The target was bacterial dTDP-4-dehydrorhamnose 3,5-epimerase, with this sequence: MPSPLRKRNFMKFIELPLQGAYLIEPDPSFDERGYFARTFCRDEFKAKGLVFEFIQMSTSFNEHKGQIRGMHFQKPPHLETKLVRCTKGALYDIIQDIREESKTFGKYAVIKLSQKNRRMLYIPKGFAHGFKTLEDSTEVFYMMDEIYDPGSAASTAENLESFFECRFKEYIFPTLKALV

The starting antibody Fv, numbered sequentially along each chain, was: VH: EVQLQQSGPELVQPGASVKISCKTSGYNFNVQDIHWVKQSHGKSLEWIGGIVPFYSDASYKQSFKDKATLTVDKSSSTAYMELNSLTSEDSAVYYCATALHYYWGQGTLVTVSA VL: DILLTQSPAILSVSPGERVSFSCRASQSVRSELHWFQQRINGSPRLLIEYADDLLSGIPSRFSGSGSGTDFTLTINSVESEDIADYYCQQRISSPYTFGSGTKLEIK

The predicted pose of the binder on its target:
């Protein structure tokens, strides 16, 4: 039988100015103890035309504030879709559209993910991904529709620390600025 | 660029109905809720309800359940709010807004003549 | 329904002054409290979400603080473009509710 709670707790999907990337917020149910929030629903993702069959889930734990990871991606034929959330602490997540035929090729979006805002970032194939932690002991959980393949793994790291220092002023969805 | 364009001002008689449109562009209409907010002159903002276009599932503040009806037209990316049995207390500016209220329409003034 | 009480109703300050807006909830809303600006003849504009997260494109002179029932919006150095009404909003439970509002005037 369908759960009445499931019908009342639809996740909120907000497309970013980079086509196919989404900010997703769970819809928590609060009580005196805390809250319950669904963080993935196959039916909701499928119905909205998003990837809904993730095959690998991982946790990244980061000891210190200011740690930077990325920009990561995998080359064809192992392009991946990611669903990313911050389960403890906070971070700035950055994605770059690297789809050569995209209207937004080379553009960036920066989104704050935190335990407090519970946000998730849906990153379609053809994006590079990185983040900078904003708190000590920041934990990131992500799901991928492709397994990790060392031969396809790639990154761009030139001036990444300088980039985050210069680019992380006041970027928050939905007023995100695309950066070149 | 996300845009919400509402229909123009309405001058209506008591007892009539009015249907306000909110045409959207610049994002995937089907996946993002649309909310409606009332602002009477000299008063604060009052949430009316919201609708999820993909599910055509609407929820309402209790005081508006018999006053407002929220619908969508997915093919035109347009949300609608119909207000029935209008009284002078329904005279207000009505806004549509996206999920989490990041983007707002310009507002629609409804005036119910005495 | 959760009542949000804003005080004072009107703030009159000189350019460059620091100003604070108060929002008090009738019950705990944890950190599920958001702030909006509405200029004359304008639509509401989201400034701060989750009590203290400043939206992109909002000047850094704006900040928010608080949790539970007591929340504050602060403008560190008021500018003439900040003339507006300011509203708090809770989204912890349906129906979503807005505060009574505070009008900012510049002398």
């Amino acid at each position: 039988m369908p759960s009445p709670l499931r019908k009342r707790n639809f996740m909120k999907f907000i497309e970013l100015p980079l086509q196919g990337a989404y900010l997703i917020e769970p819809d928590p149910s609060f009580d005196e103890r805390g809250y319950f929030a669904r963080t993935f629903c196959r039916d909701e993702f499928k119905a909205k035309g998003l990837v809904f069959e993730f095959i690998q889930m991982s946790t990244s734990f980061n000891e210190h504030k200011g740690q930077i990871r990325g920009m990561h991606f995998q080359k064809p034929p192992h392009l991946e879709t990611k669903l990313v959330r911050c389960t403890k602490g906070a971070l700035y997540d950055i994605i770059q559209d690297i789809r050569e035929e995209s209207k937004t090729f080379g553009k960036y979006a920066v989104i704050k993910l935190s335990q407090k805002n519970r946000r998730m970032l849906y990153i379609p194939k053809g994006f590079a991904h990185g983040f900078k932690t904003l708190e000590d002991s920041t934990e990131v959980f992500y799901m991928m529709d492709e397994i990790y393949d060392p031969g396809s793994a790639a990154s761009t790291a030139e001036n990444l620390e300088s980039f985050f220092e210069c680019r992380f002023k006041e970027y928050i969805f939905p007023t995100l600025k695309a950066l070149v | 660029e996300v845009q919400l364009q509402q229909s123009g001002p309405e001058l209506v008689q008591p007892g009539a109905s009015v249907k306000i449109s909110c045409k959207t562009s610049g994002y995937n209409f089907n996946v993002q809720d649309i909310h409606w907010v009332k602002q009477s002159h000299g008063k604060s903002l009052e949430w009316i309800g919201g609708i999820v276009p993909f599910y055509s599932d609407a929820s309402y503040k209790q005081s508006f359940k018999d006053k407002a009806t929220l619908t969508v037209d997915k093919s035109s990316s347009t949300a609608y709010m119909e207000l029935n049995s209008l009284t002078s207390e329904d005279s207000a500016v009505y806004y549509c807004a996206t999920a989490l209220h990041y983007y707002w329409g310009q507002g629609t003034l409804v005036t119910v003549s005495a | 329904d959760i009542l949000l009480t804003q005080s004072p109703a009107i703030l009159s300050v000189s350019p460059g002054e620091r100003v604070s807006f108060s929002c008090r909830a009738s019950q705990s809303v944890r950190s599920e409290l958001h702030w909006f600006q509405q200029r004359i003849n304008g639509s509401p504009r989201l400034l701060i979400e989750y009590a203290d997260d400043l939206l992109s494109g909002i000047p850094s002179r704006f900040s928010g603080s608080g949790s539970g029932t007591d929340f504050t919006l602060t403008i560190n150095s008021v500018e003439s473009e900040d003339i507006a009404d300011y509203y708090c909003q809770q989204r912890i439970s349906s129906p979503y509710t807005f505060g009574s509002g505070t009008k900012l005037e510049i002398k």

All structures and binding outcomes here were computed, and none was measured.

## Variant 1

With heavy-chain Val52 to Ala, heavy-chain Tyr102 to Asn and light-chain Tyr50 to Ala, the variant was predicted to bind far less strongly than the starting design. It could not be placed reliably on the target. Tyr102, in CDR-H3, had hydrogen-bonded to target Arg119. Tyr50, in CDR-L2, had hydrogen-bonded to target Glu25 while lying against Lys116 and Asn117. Val52 had only grazed target Phe10, so the tyrosines were the likelier losses.

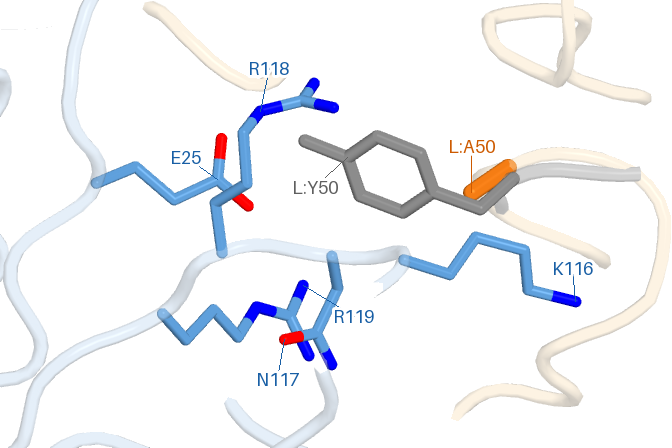
Light-chain Tyr50 to Ala, laid onto the earlier pose, with the old side chain gray, the new one orange and target Glu25, Lys116 and Asn117 blue. Dashes in these pictures mark polar contacts in a single prediction; the discussion ignores those that don't recur across predictions.

## Variant 2

For heavy-chain Gln32 to Ser with light-chain Tyr50 to Gln, the prediction was much looser binding, with no dependable pose. Gln32, in CDR-H1, had rested against target Ile14, which serine may have been too short to reach. Glutamine at light-chain 50 could still form hydrogen bonds in principle, but lacked a flat ring to lay against target Lys116 and Asn117.

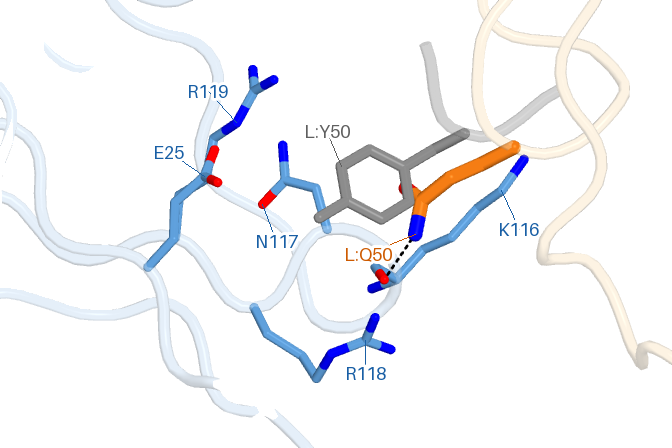
Light-chain Tyr50 to Gln near target Glu25, Lys116 and Asn117.

## Variant 3

Following heavy-chain Tyr55 to Leu and Asp57 to Ser, the binder was expected to hold the target far less tightly. The model settled on no convincing complex. Of these CDR-H2 residues, Tyr55 had leaned on target Phe10, whereas Asp57 had only brushed it. Losing the aromatic pairing was the more plausible cause, though the mutations were not separated.

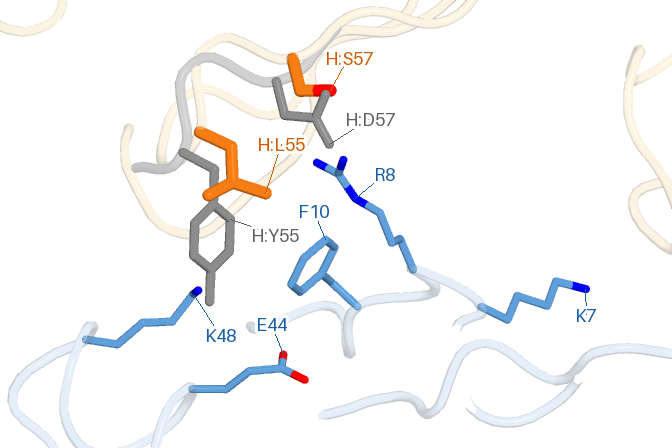
Heavy-chain Tyr55 to Leu and Asp57 to Ser near target Phe10 and Lys48.

## Variant 4

Heavy-chain Val52 to Asp, Tyr55 to Phe and Ala99 to Thr produced roughly equivalent predicted binding. Phe55 kept a ring against target Phe10, Asp52 made only glancing contact, and Thr99 in CDR-H3 met target Lys12 more fully than alanine had. The pose shifted: heavy-chain Asn30 gained a backbone hydrogen bond to target Lys48, while heavy-chain Asn28 lost its bond to target Tyr22. Gains and losses may have cancelled, and the starting design remained the running best.

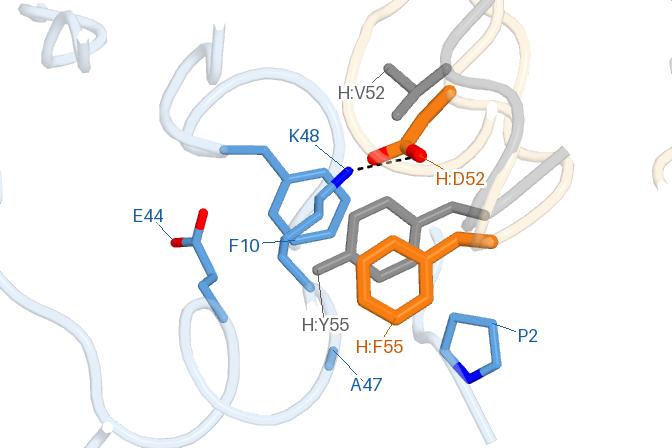
Heavy-chain Tyr55 to Phe and Val52 to Asp near target Phe10 and Lys48.

## Variant 5

Heavy-chain Phe54 to Val, heavy-chain Ala99 to Thr and light-chain Ser31 to Glu added up to a predicted improvement, and all three were carried forward. Val54 sat against target Lys48, where phenylalanine had met Ala47. Heavy-chain Tyr55 now reached that lysine too, as did a backbone hydrogen bond from heavy-chain Val31, suggesting that the smaller residue let the loops settle closer.

Thr99 filled out alanine's faint contact with target Lys12 and Ile14. Glu31 stayed against target Lys116, a sensible place for an acid, although no salt bridge appeared. No single mutation could take the credit.

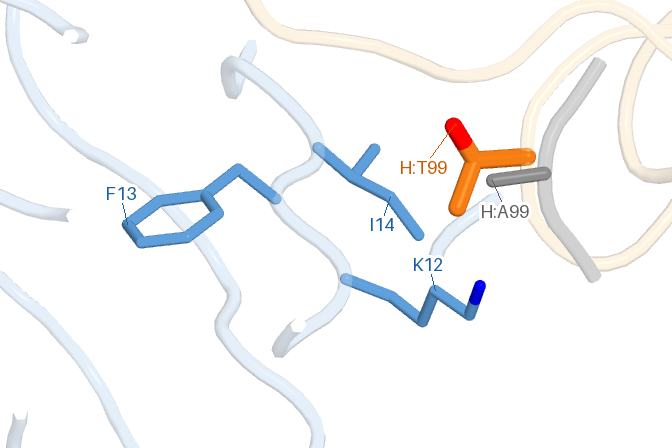
Heavy-chain Ala99 to Thr beside target Lys12, Phe13 and Ile14.

## Variant 6

The variant with heavy-chain Tyr102 to His and light-chain Tyr50 to Ala was predicted to bind far less strongly than the running best, and its placement was unreliable. Tyr102 had covered target Ile14 and Pro174 while bonding to Arg119, a span probably too long for histidine. Alanine could not replace Tyr50's hydrogen bond to target Glu25 or its cover of Lys116 and Asn117.

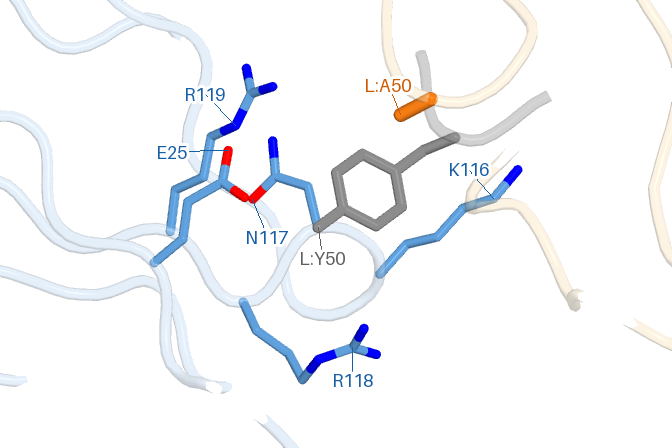
Light-chain Tyr50 to Ala near target Glu25, Lys116 and Asn117.

## Variant 7

For heavy-chain Asp33 to Glu, heavy-chain Val54 to Phe and light-chain Arg30 to Tyr, modelled binding was much looser. Glu33 preserved the salt bridge to target Lys12. Phe54 returned to target Ala47, and the Lys48 contacts gained in variant 5 disappeared. Tyr30, in CDR-L1, still met target Phe30 but lost arginine's hydrogen bond to the Asp31 backbone. A new bond from light-chain Tyr96 to target Lys12 evidently did not compensate.

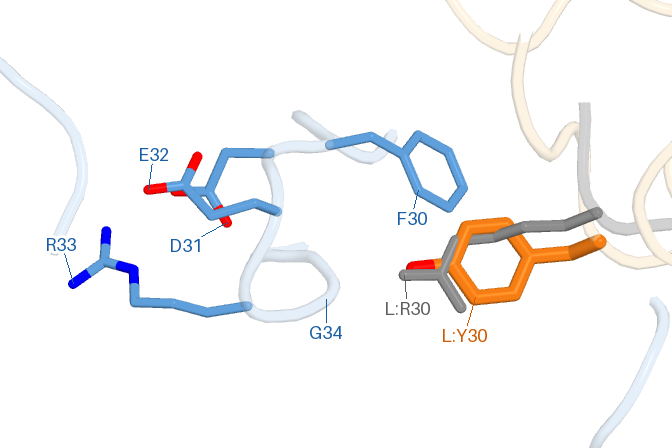
Light-chain Arg30 to Tyr beside target Phe30, Asp31 and Glu32.

## Variant 8

Following heavy-chain Tyr55 to Val and light-chain Ile92 to Ala, the binder was expected to hold the target less tightly. Valine made no lasting contact where tyrosine had spanned target Phe10 and Lys48. Ala92, in CDR-L3, still touched target Phe30 as isoleucine had, which pointed to the missing ring as the main cost.

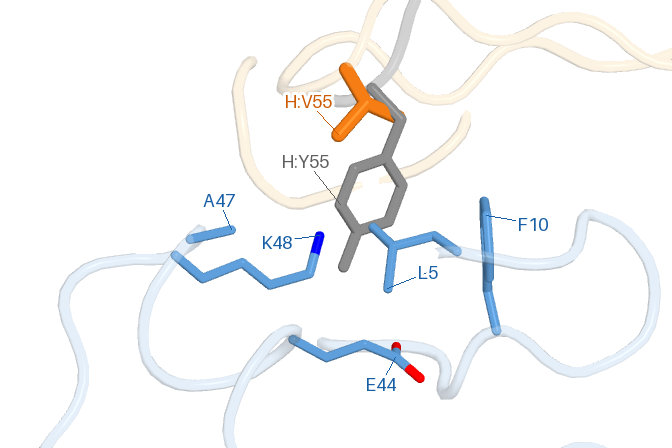
Heavy-chain Tyr55 to Val near target Phe10 and Lys48.

## Variant 9

Heavy-chain His101 to Phe with light-chain Ile92 to Ala, compared with the running best, produced tighter predicted binding, and both were kept. Their own contacts did not explain it: neither residue at 101 engaged the target consistently, and position 92 stayed on target Phe30. The effect may have been indirect. Heavy-chain Gln32 gained a hydrogen bond to the target Glu15 backbone and heavy-chain Leu100 reached target Lys12, although heavy-chain Tyr102 left target Pro174.

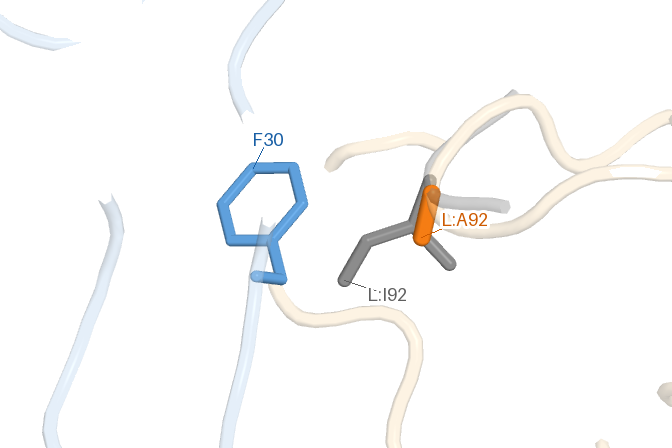
Light-chain Ile92 to Ala beside target Phe30.

## Variant 10

Heavy-chain Val52 to Asp, Tyr55 to Phe and Asp57 to Lys amounted to a predicted setback. Asp52 formed a salt bridge with target Lys48, but Phe55 traded that lysine for Ala47 while keeping Phe10. Lys57 came near the like-charged target Arg8, where aspartate had rested on Phe10. Heavy-chain Gln32 also lost target Phe13 and its bond to Glu15. Repulsion or the weakened CDR-H1 grip could have outweighed the new bridge.

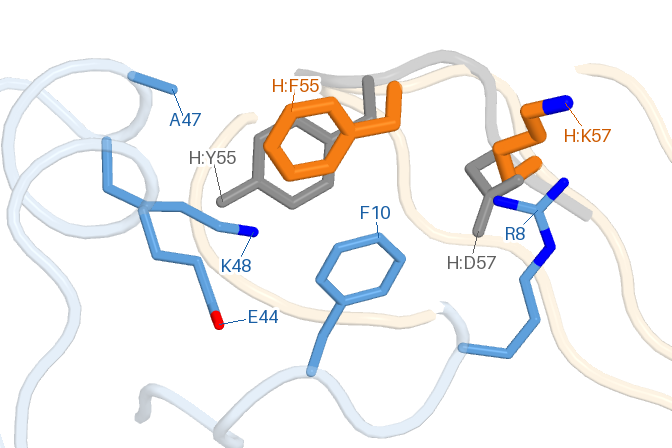
Heavy-chain Tyr55 to Phe and Asp57 to Lys near target Arg8, Phe10 and Lys48.

## Variant 11

With light-chain Asp53 to Gly and Tyr96 to Ile, the variant was predicted to bind less strongly than the running best. Neither new residue held on to the target. Asp53 had salt-bridged target Lys112 and Lys116, whereas Tyr96 had only skimmed Lys12 and Asp27. Removing an acid from that basic patch was probably the larger cost, though some heavy-chain contacts faded too.

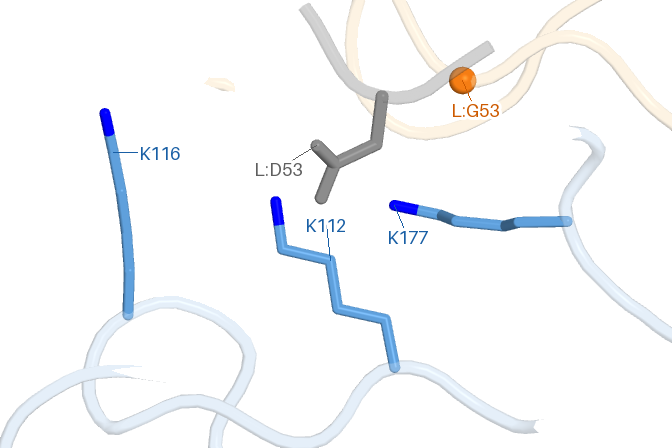
Light-chain Asp53 to Gly near target Lys112 and Lys116.

## Variant 12

For heavy-chain Val31 to Phe and Asp33 to Glu, the prediction was looser binding. Phe31 added target Phe13 to its contacts with Tyr22 and Lys48, but lost the backbone hydrogen bond to Lys48. Glu33 still paired with target Lys12. Nearby, heavy-chain Asn28 lost its bond to target Tyr22, and heavy-chain Gln32 came off target Phe13 and Ile14. The larger side chains may have pushed CDR-H1 out of its seat.

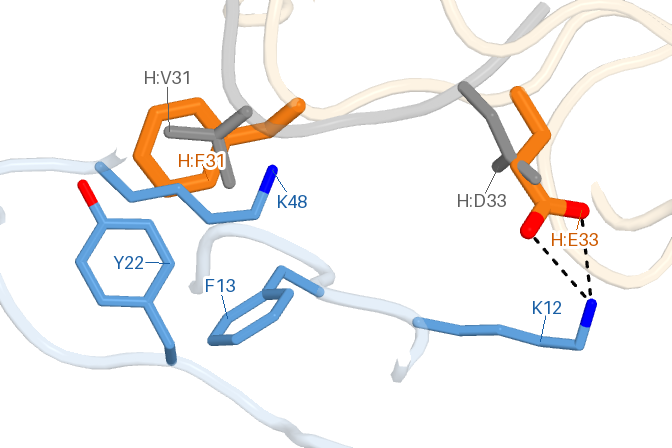
Heavy-chain Val31 to Phe and Asp33 to Glu near target Lys12, Phe13, Tyr22 and Lys48.

## Variant 13

Following heavy-chain Thr99 to Tyr, heavy-chain Tyr102 to Leu and light-chain Arg30 to Tyr, the binder was expected to hold the target far less tightly. No trustworthy pose emerged, and each mutation was suspect. Tyrosine may have been too bulky for threonine's place against target Lys12 and Ile14. Leu102 had no hydroxyl for target Arg119, and Tyr30 replaced the arginine that had bonded to the target Asp31 backbone.

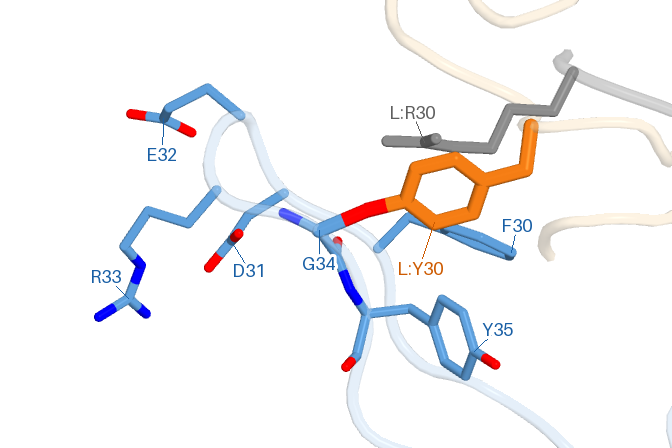
Light-chain Arg30 to Tyr near target Phe30, Asp31 and Gly34.

## Variant 14

Heavy-chain Tyr55 to Ile with light-chain Glu31 to Pro produced much looser predicted binding. Like valine before it, isoleucine failed to hold target Phe10 and Lys48. Pro31 remained against target Lys116, but neighbouring light-chain Arg30 lost its bond to the target Asp31 backbone, perhaps because proline constrained the loop.

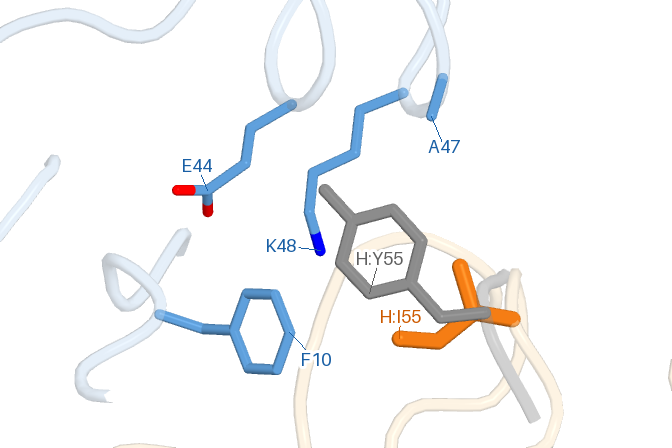
Heavy-chain Tyr55 to Ile near target Phe10 and Lys48.

## Variant 15

Heavy-chain Asp57 to Lys with light-chain Tyr96 to Glu came out as a predicted improvement, and both joined the running best. Lys57 lay against target Phe10, without the approach to Arg8 seen in variant 10, and its long side chain could suit an aromatic face. Glu96 made no persistent contact where tyrosine's had been marginal. Heavy-chain Asn28 gained a hydrogen bond to target Glu15, while heavy-chain Val54 left target Ala47. These modest changes did not show which mutation mattered.

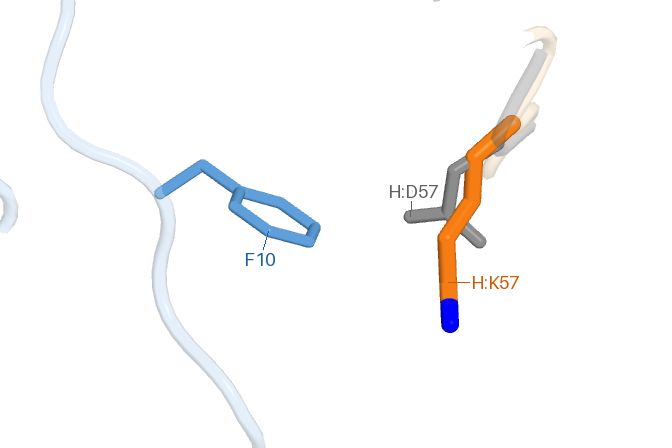
Heavy-chain Asp57 to Lys beside target Phe10.

## Variant 16

The variant with heavy-chain Val52 to Asp and light-chain Val29 to Ile was predicted to bind less strongly than the running best. Light-chain position 29 stayed off the target. Asp52 turned a faint contact with target Lys48 into a salt bridge, but the pose moved. Heavy-chain Asn28 exchanged its hydrogen bonds to target Glu15 and Tyr22 for a backbone bond to Glu15, and heavy-chain Gln32 lost target Phe13.

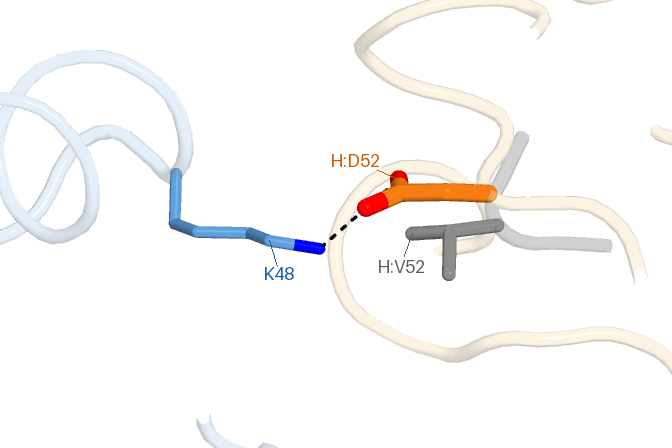
Heavy-chain Val52 to Asp beside target Lys48.

## Variant 17

For heavy-chain Val52 to Asp and Tyr55 to Phe, modelled binding was looser. Asp52 bridged to target Lys48, while Phe55 kept target Phe10 and swapped Lys48 for Glu44 and Ala47. The pose shifted, with the same CDR-H1 losses as in variant 16. Asp52 was the shared mutation, so its salt bridge probably came at that loop's expense. In variant 4, where it formed no bridge, the outcome had been neutral.

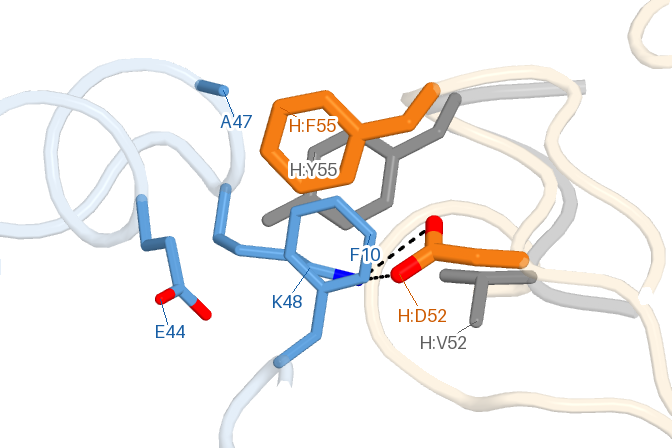
Heavy-chain Tyr55 to Phe and Val52 to Asp near target Phe10, Glu44, Ala47 and Lys48.

## The resulting design

The best design overall was variant 15: VH: EVQLQQSGPELVQPGASVKISCKTSGYNFNVQDIHWVKQSHGKSLEWIGGIVPVYSKASYKQSFKDKATLTVDKSSSTAYMELNSLTSEDSAVYYCATTLFYYWGQGTLVTVSA VL: DILLTQSPAILSVSPGERVSFSCRASQSVREELHWFQQRINGSPRLLIEYADDLLSGIPSRFSGSGSGTDFTLTINSVESEDIADYYCQQRASSPETFGSGTKLEIK

It carried heavy-chain Phe54 to Val, Asp57 to Lys, Ala99 to Thr and His101 to Phe, with light-chain Ser31 to Glu, Ile92 to Ala and Tyr96 to Glu. Its predicted binding was far better than the start's, with moderate confidence in the modelled interface.

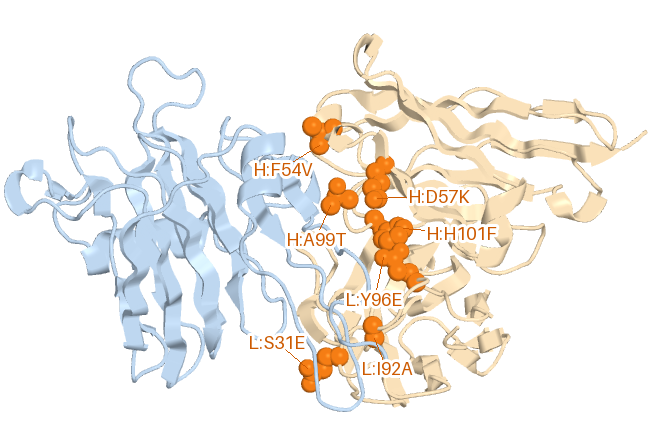
The final complex, with the target pale blue, the binder pale orange and the side chains changed from the start as orange spheres.

## What this target wanted

Although mutations were always tested in groups, the predictions consistently favored three tyrosines: light-chain Tyr50 against target Glu25, Lys116 and Asn117; heavy-chain Tyr102 against target Ile14 and Arg119; and heavy-chain Tyr55 across target Phe10 and Lys48. They also favored light-chain Arg30 for the target's Phe30–Asp31 loop.

The target's basic residues were met by acids: heavy-chain Asp33 for Lys12, light-chain Asp52 and Asp53 for the Lys112–Lys116 patch, and light-chain Glu32 and Glu49 for Arg118 and Arg119, respectively. Only Asp33 and Asp53 were varied. Compact residues were preferred at heavy-chain 31, 54 and 99, with heavy-chain Asn28 and Gln32 hydrogen-bonding to target Glu15.

The predictions argued against aliphatic residues at heavy-chain 55, added bulk in CDR-H1, and an acid at heavy-chain 52, whose salt bridge to target Lys48 appeared to cost more than it gained.